Side-chain substitutions in an antibody Fv directed against a betaproteobacterial transposase

The starting design was an antibody Fv modelled across a largely helical face of a transposase from Betaproteobacteria, of which the sequence shown may be a single domain. All structures and changes in binding described here were computed, and none was measured.

Target sequence: MDKEDARQQSLEQLHERRKQVVRLHKSDLGIIQIVELSGLSYPTVRNTIKLFEAGGWPAIKPAARGHQHGEG

Starting design: VH: QVHLQQSGAELLRPGTSVKMSCKASGYTFTDYDIGWTKQRPGHGLEWIGDIWAGSGVTNYNEKFKGKATLTADKSSSTAYMQFSSLTSEDSAIYYCARLDWGDNLPRGYEYWGQGTSVTVSS VL: DIILTQDELSNPVTSGESVSISCRSSKSLEDSSGKIALNWFLQRPGQSPQLLIYLASKRASGVSDRFSGSGSGTDFTLEISRVKAEDVGVYYCQQELTSPPTFGGGTKLEIK

Predicted structure:
């Protein structure tokens, strides 16, 4: 598997984990429970919820390239 | 150019409350979280909680629930922290900081205010 | 809460030497995606904390390459090469794996 294929799989895996976070959030679970169930870090869970509340399901799709501050 | 300006030092009596501010400039206030920490001499740093300025959603360290109240005013780009029922244990320097995010990953608290010193005299 | 333990440096450091600062966690800081939720800060005398390292090993913007972070699981190290007077202060590690995020007790660096 070349470097670009591994990166694409990593982004797809992150996207699926973000979807899981959002589903738990919509089921009215608290952030601490979501951290425990997803195994993602506290700021990752928190930022995923923030992204969803700001821009819905499209907003939680990981960007292919990084940004200096927040997700663009 | 990102800047967090905190309110001035406070000298307070036990049993009162205090509300301190953290005014943000140089970025879109509603896009970022503001976290708050407490620093007492000899006790290191303690995370109090955070607030997302866009929605006002808060998360607290259980130790500070009922003690600290975090709010944000979008129109003035200012985050606030209020402490109630002050005791000498609340004497500390309090910092606000912005949590950064990039490359799909959290990047920690990169920008900090200068701190607000609170002294509660017995 | 996750407890972070930092050792004291036994002696002031000679300018130009290298120093290692340790941080030990009560549990693994690796999240389910393989990322390590550990940050390093420097607080210089009379100043606010400054972020040096995030995700255990990544330098924050504008931080000198004299600072490097390493480690995994529960054991982490911040290395400072060619120590300068401006490096004097207290170094804190911080975990953000769980809520509440917690800090180590700090490691004071002094230059003789």

Numbering is sequential along each chain; binder residues are marked VH or VL, and unmarked residues belong to the target. The Fv sat chiefly on the helical stretch from Y42 to A54. VH D33 formed salt bridges with R46 and K50, VH D50 paired with R46 and hydrogen-bonded to Y42, and VH W52 lay over K50, E53 and A54. CDR-H3 covered P43 and extended to L14 and the loop around A63. CDR-L3 helped enclose Y42, while CDR-L1 met R17 and the turn from S38 to L40. Each variant was made from, and compared with, the best design so far, termed the baseline.

1. VH N104R with VL D31S was predicted to diminish binding severely. In CDR-H3, VH N104 had rested against L14 and P62 and hydrogen-bonded to the A63 backbone, while VL D31 in CDR-L1 had lain against L40. The variant could not be placed reliably, so its contacts were unknown. Adding an arginine and removing an aspartate both made the binder more positive, which may have suited this basic surface poorly. The starting design remained the baseline.

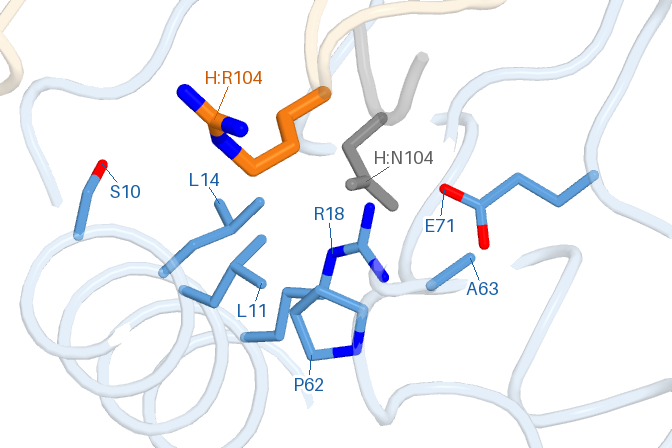
VH N104R laid onto the earlier pose near L14, R18, P62 and A63, with the old side chain gray, the new one orange and target residues blue. These views use one predicted model apiece and draw its polar contacts as dashes; the text goes by what most predictions agree on, which may be fewer bonds.

2. The pairing of VH W101F and VL A37N was expected to enhance affinity. VH W101 in CDR-H3 had packed against P43, T44 and N47; phenylalanine kept these contacts and also reached E71, while VH Y32 gained packing against G72. Position 37 in VL CDR-L1 only grazed S41 before and after. The smaller ring may have accommodated the target's C-terminal tail better, although the two substitutions were not separated. Both were carried into the new baseline.

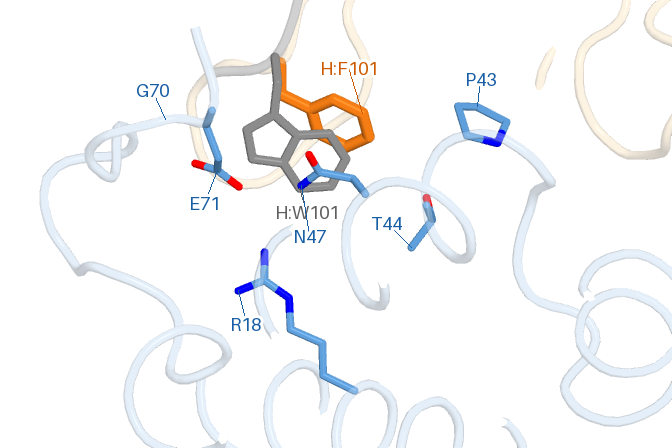
VH W101F beside P43, T44, N47 and E71.

3. For VH W52A with VH N104F, a large loss of affinity was predicted. Alanine removed the CDR-H2 ring that had covered K50, E53 and A54, and phenylalanine replaced the small amide near A63 with a bulky side chain unable to donate a hydrogen bond. No dependable model of the complex emerged, leaving either change a possible cause. Neither was retained.

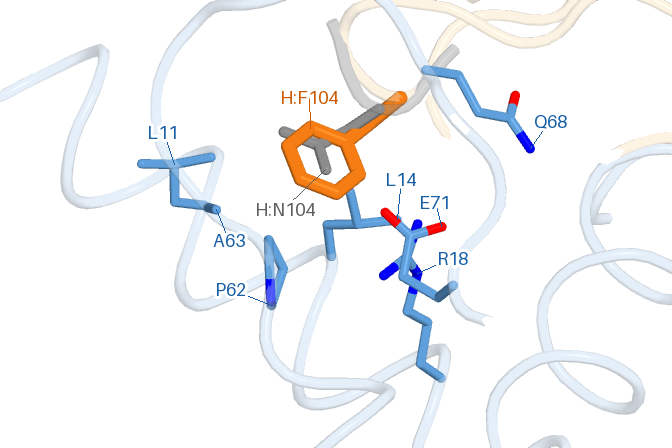
VH N104F among L14, R18, P62 and A63.

4. Combining VH D33R with VL E96W was expected to reduce affinity sharply, and the baseline stood. VH D33 in CDR-H1 had neutralised R46 and K50, so an arginine there would presumably face repulsion. VL E96 in CDR-L3 had touched P43 and shared a backbone hydrogen bond with Y42, an arrangement that tryptophan might crowd. With the variant's placement uncertain, neither explanation could be checked.

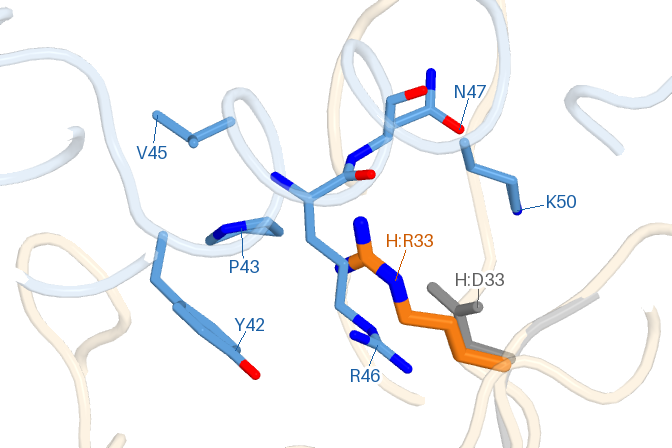
VH D33R superimposed on the earlier pose, near R46 and K50.

5. VH F101M and VL D31N together were predicted to diminish binding greatly and were discarded. Methionine exchanged the flat ring against P43, T44, N47 and E71 for a flexible chain, while asparagine preserved the shape of VL D31 beside L40 but removed its charge. Again no reliable binding geometry was obtained. Variant 1 had also lost this aspartate, which suggested, without establishing, a role for its charge.

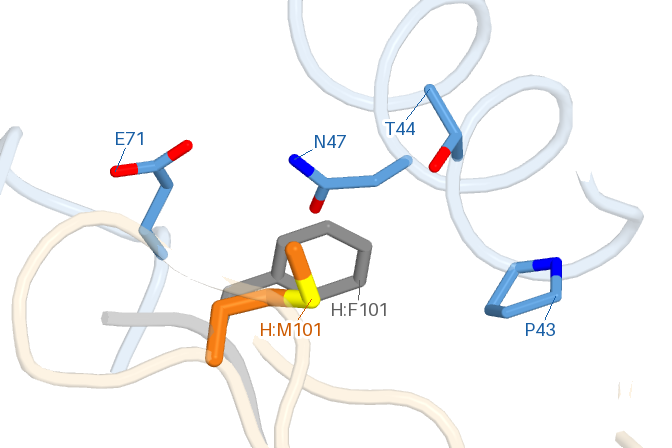
VH F101M overlaid on the earlier pose at P43, T44, N47 and E71.

6. With VH I51L and VH F101Y, predicted binding was essentially unchanged, as was the baseline. Either aliphatic residue at VH 51 in CDR-H2 made only marginal contact with R46. The tyrosine stayed against P43 and N47 and added a hydrogen bond to the P43 backbone, but no longer packed against T44 or E71. VH Y32 also lost its contacts with E71 and G72. These gains and losses may have cancelled.

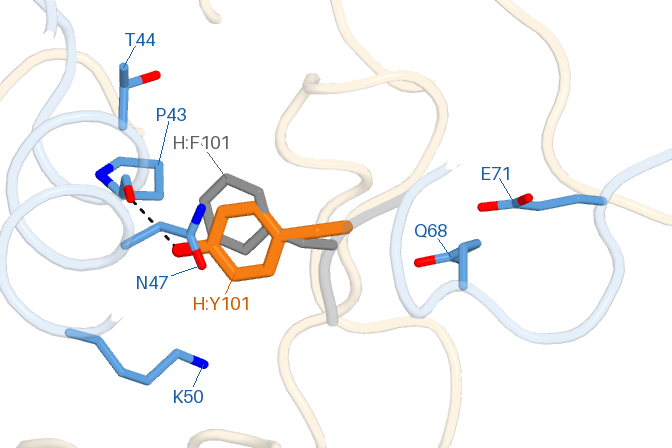
VH F101Y with P43, T44, N47 and E71.

7. VH N59F accompanied by VH G102I was expected to reduce affinity and was set aside. In CDR-H2, VH N59 had touched I31, and phenylalanine extended this packing to R46. In CDR-H3, VH G102 had brushed G66, whereas isoleucine found no consistent partner. VH Y32 let go of E71 and G72, but it had done so in variant 6 without a net penalty. The ring may have disturbed the charged surroundings of R46, though the contacts did not settle the cause.

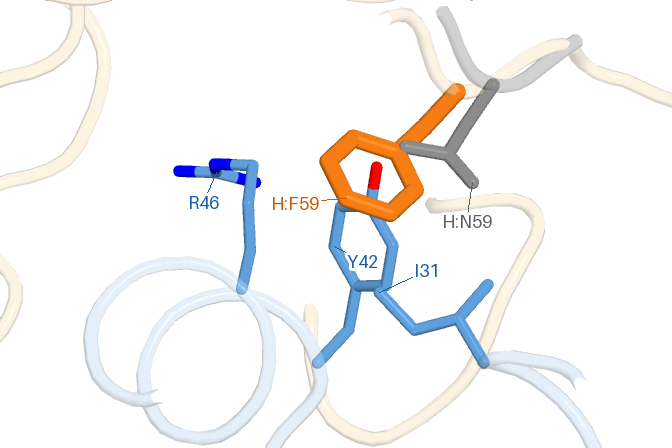
VH N59F next to I31, Y42 and R46.

8. Binding was predicted to diminish with VH N104G and VL E96Q, so neither was adopted. Glycine gave up the asparagine's contacts with L14, P62 and A63, and its backbone bonded to E71 instead, as did that of VH D103. VL Q96 still touched P43 but lacked the backbone hydrogen bond to Y42. VH Y32 lost G72, and VH W52 lost E53. The new bonds to the tail apparently did not compensate for the anchoring lost elsewhere.

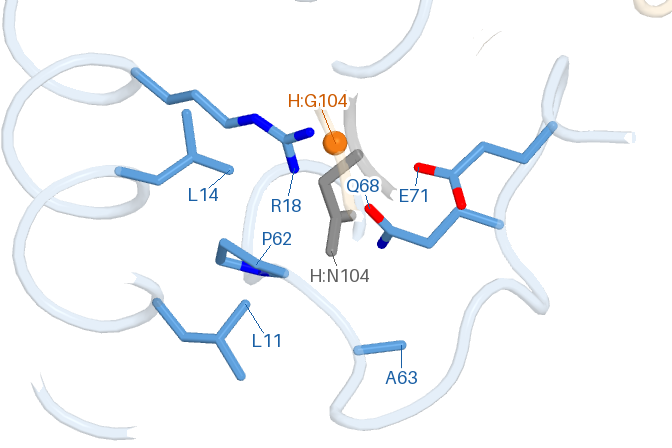
VH N104G in the vicinity of L14, P62, A63 and E71.

9. VH L99F together with VL L97M was predicted to boost binding. At the base of CDR-H3, leucine had hardly reached P43, whereas phenylalanine packed against it, plausibly because aromatic rings stack well on proline. VL M97 in CDR-L3 preserved the leucine's backbone hydrogen bond with Y42. VL S99 gained contact with I32, while VH Y32 lost its packing on E71. Fuller coverage of P43 was a reasonable explanation, but the gain belonged to the pair, which entered the baseline together.

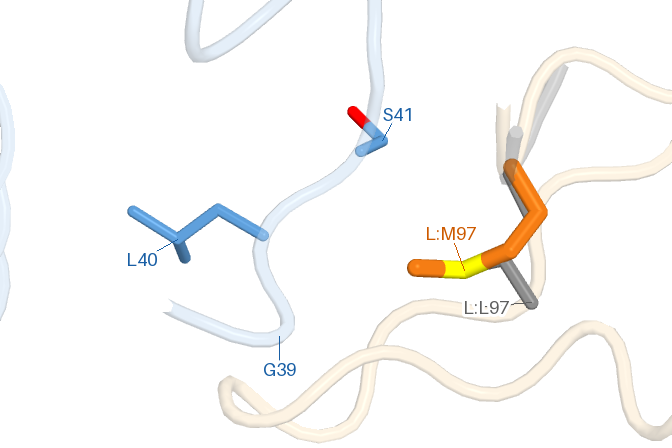
VL L97M alongside G39, L40 and S41.

10. Little change in affinity was expected from VH W52D with VH G102I, and the baseline was kept. Aspartate retained contact with K50 but relinquished the tryptophan's reach to E53 and A54. Isoleucine lightly touched G66 and E71, where glycine had grazed E71. A negative charge near K50 may have offset the lost packing. The tolerance of this pair shifted suspicion towards VH N104F in variant 3 and VH N59F in variant 7, without isolating either.

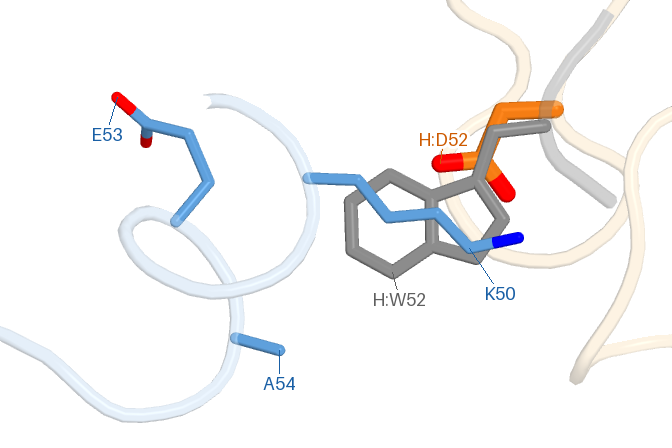
VH W52D facing K50, E53 and A54.

11. The substitutions VL S32T and VL M97E were expected to reduce affinity substantially and were not kept. Threonine in CDR-L1 maintained the serine's hold on S38 and the backbone pairing with G39, but lost the bond to R17 and the side-chain bond to G39. Glutamate preserved the backbone bond with Y42. Elsewhere, packing disappeared between VH W52 and A54, VL S99 and I32, and VL P101 and Y42. A branched residue at the tight turn, or a charge replacing a hydrophobic side chain, may have shifted the Fv.

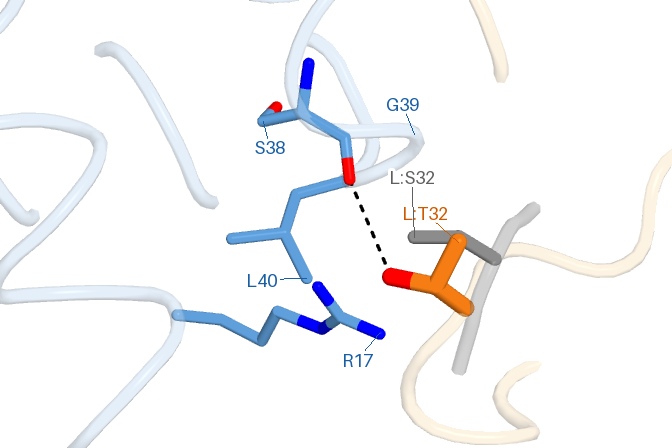
VL S32T at R17, S38, G39 and L40.

12. VL S32A with VL S99P was predicted to leave binding about level, and did not displace the baseline. Alanine lost the serine's hydrogen bonds to R17 and from its hydroxyl to S38 and G39, but packed against R17 and G39 and kept the backbone pairing with G39. In CDR-L3, proline added V35 to the serine's contacts with I32 and Y42, consistent with a nonpolar patch. VL M97 gained S41 and VH N104 lost L14, and the exchanges appeared to balance.

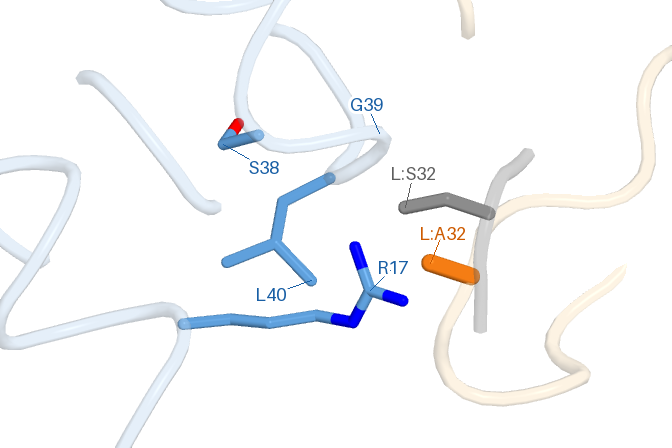
VL S32A close to R17, S38 and G39.

13. When VL S32A was paired with VL E96Q, expected affinity was much the same, and the baseline again stayed. Alanine lacked the hydroxyl bonds but preserved the backbone bonds to R17 and G39. Glutamine retained both the Y42 backbone bond and the P43 contact. VL M97 picked up S41, while VL S99 lost I32. The charge of VL E96 thus seemed dispensable, making VH N104G the likelier liability in variant 8.

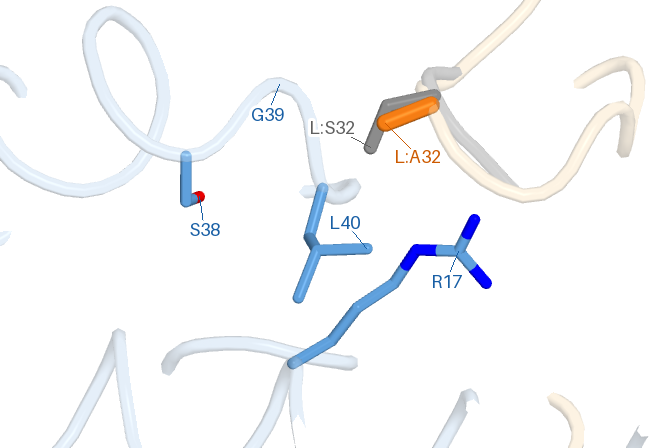
VL S32A and the target residues R17, S38, G39 and L40.

14. A steep fall in binding was predicted for VH Y109F with VL S99N, which were dropped. VH Y109 in CDR-H3 had only skimmed R46, and VL S99 had packed against I32 and Y42. The variant gave no trustworthy pose. Since proline had been tolerated at VL 99, a larger polar amide may have fitted that patch badly, but a structural role for the tyrosine hydroxyl could not be excluded.

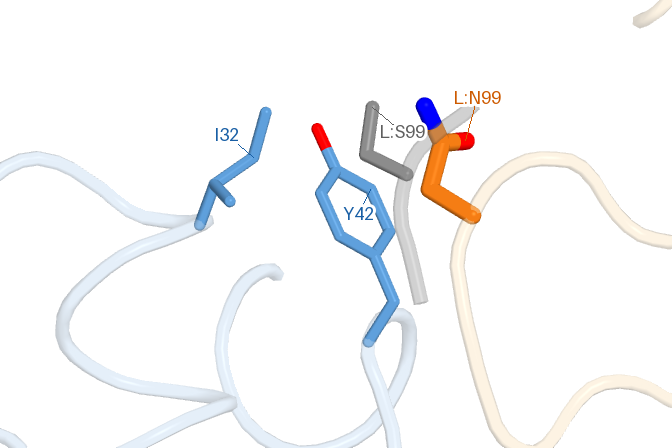
VL S99N with I32 and Y42.

15. VL E30L combined with VL S32A was expected to have no appreciable effect on affinity, leaving the baseline in place. Neither glutamate nor leucine at VL 30 in CDR-L1 engaged the target consistently. Alanine again traded the serine's hydroxyl bonds and its bond to R17 for packing on R17, while holding G39 by packing and backbone pairing. The hydroxyl therefore appeared to add little.

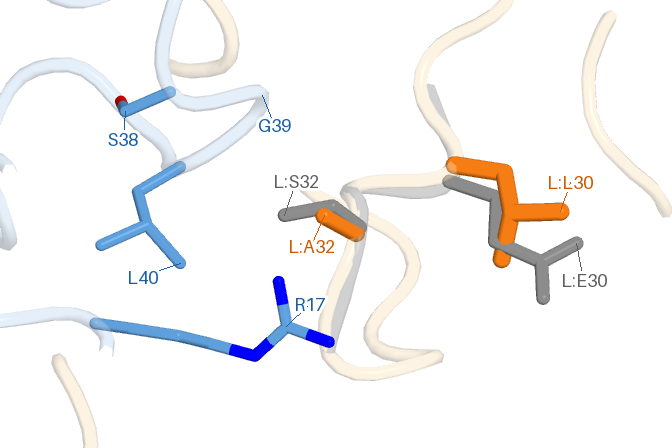
VL S32A and VL E30L, shown with R17, S38, G39 and L40.

The best design overall was variant 9, carrying VH L99F, VH W101F, VL A37N and VL L97M. It was predicted to bind far more strongly than the starting design, and its interface was modelled with confidence.

Final design: VH: QVHLQQSGAELLRPGTSVKMSCKASGYTFTDYDIGWTKQRPGHGLEWIGDIWAGSGVTNYNEKFKGKATLTADKSSSTAYMQFSSLTSEDSAIYYCARFDFGDNLPRGYEYWGQGTSVTVSS VL: DIILTQDELSNPVTSGESVSISCRSSKSLEDSSGKINLNWFLQRPGQSPQLLIYLASKRASGVSDRFSGSGSGTDFTLEISRVKAEDVGVYYCQQEMTSPPTFGGGTKLEIK

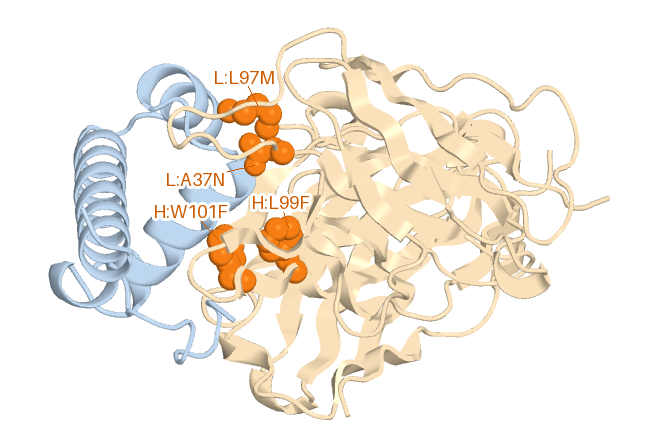
The final complex, with the target pale blue, the binder pale orange and side chains that differ from the start as orange spheres.

Because substitutions came in pairs, the preferences at single positions remained inferences. The predictions favored aromatic coverage of P43, with phenylalanine at VH 99 and phenylalanine or tyrosine at VH 101. They favored retaining the acidic VH D33 and VH D50 against R46 and K50, while VH 52 accepted tryptophan or aspartate. Around Y42, the favored designs kept VH W47, VL P101 and the backbone bonds from VL 96 and VL 97, with methionine at VL 97 and serine or proline at VL 99. At the edges, the target appeared to suit asparagine at VH 104, aspartate at VL 31, and a small serine or alanine at VL 32 against G39. The changes to avoid, on these predictions, were added positive charge, replacement of VH N104 or VL D31, loss of the ring at VH 101, glutamate at VL 97, and bulkier side chains at VH 59, VL 32 or VL 96, along with the pairing of VH Y109F and VL S99N.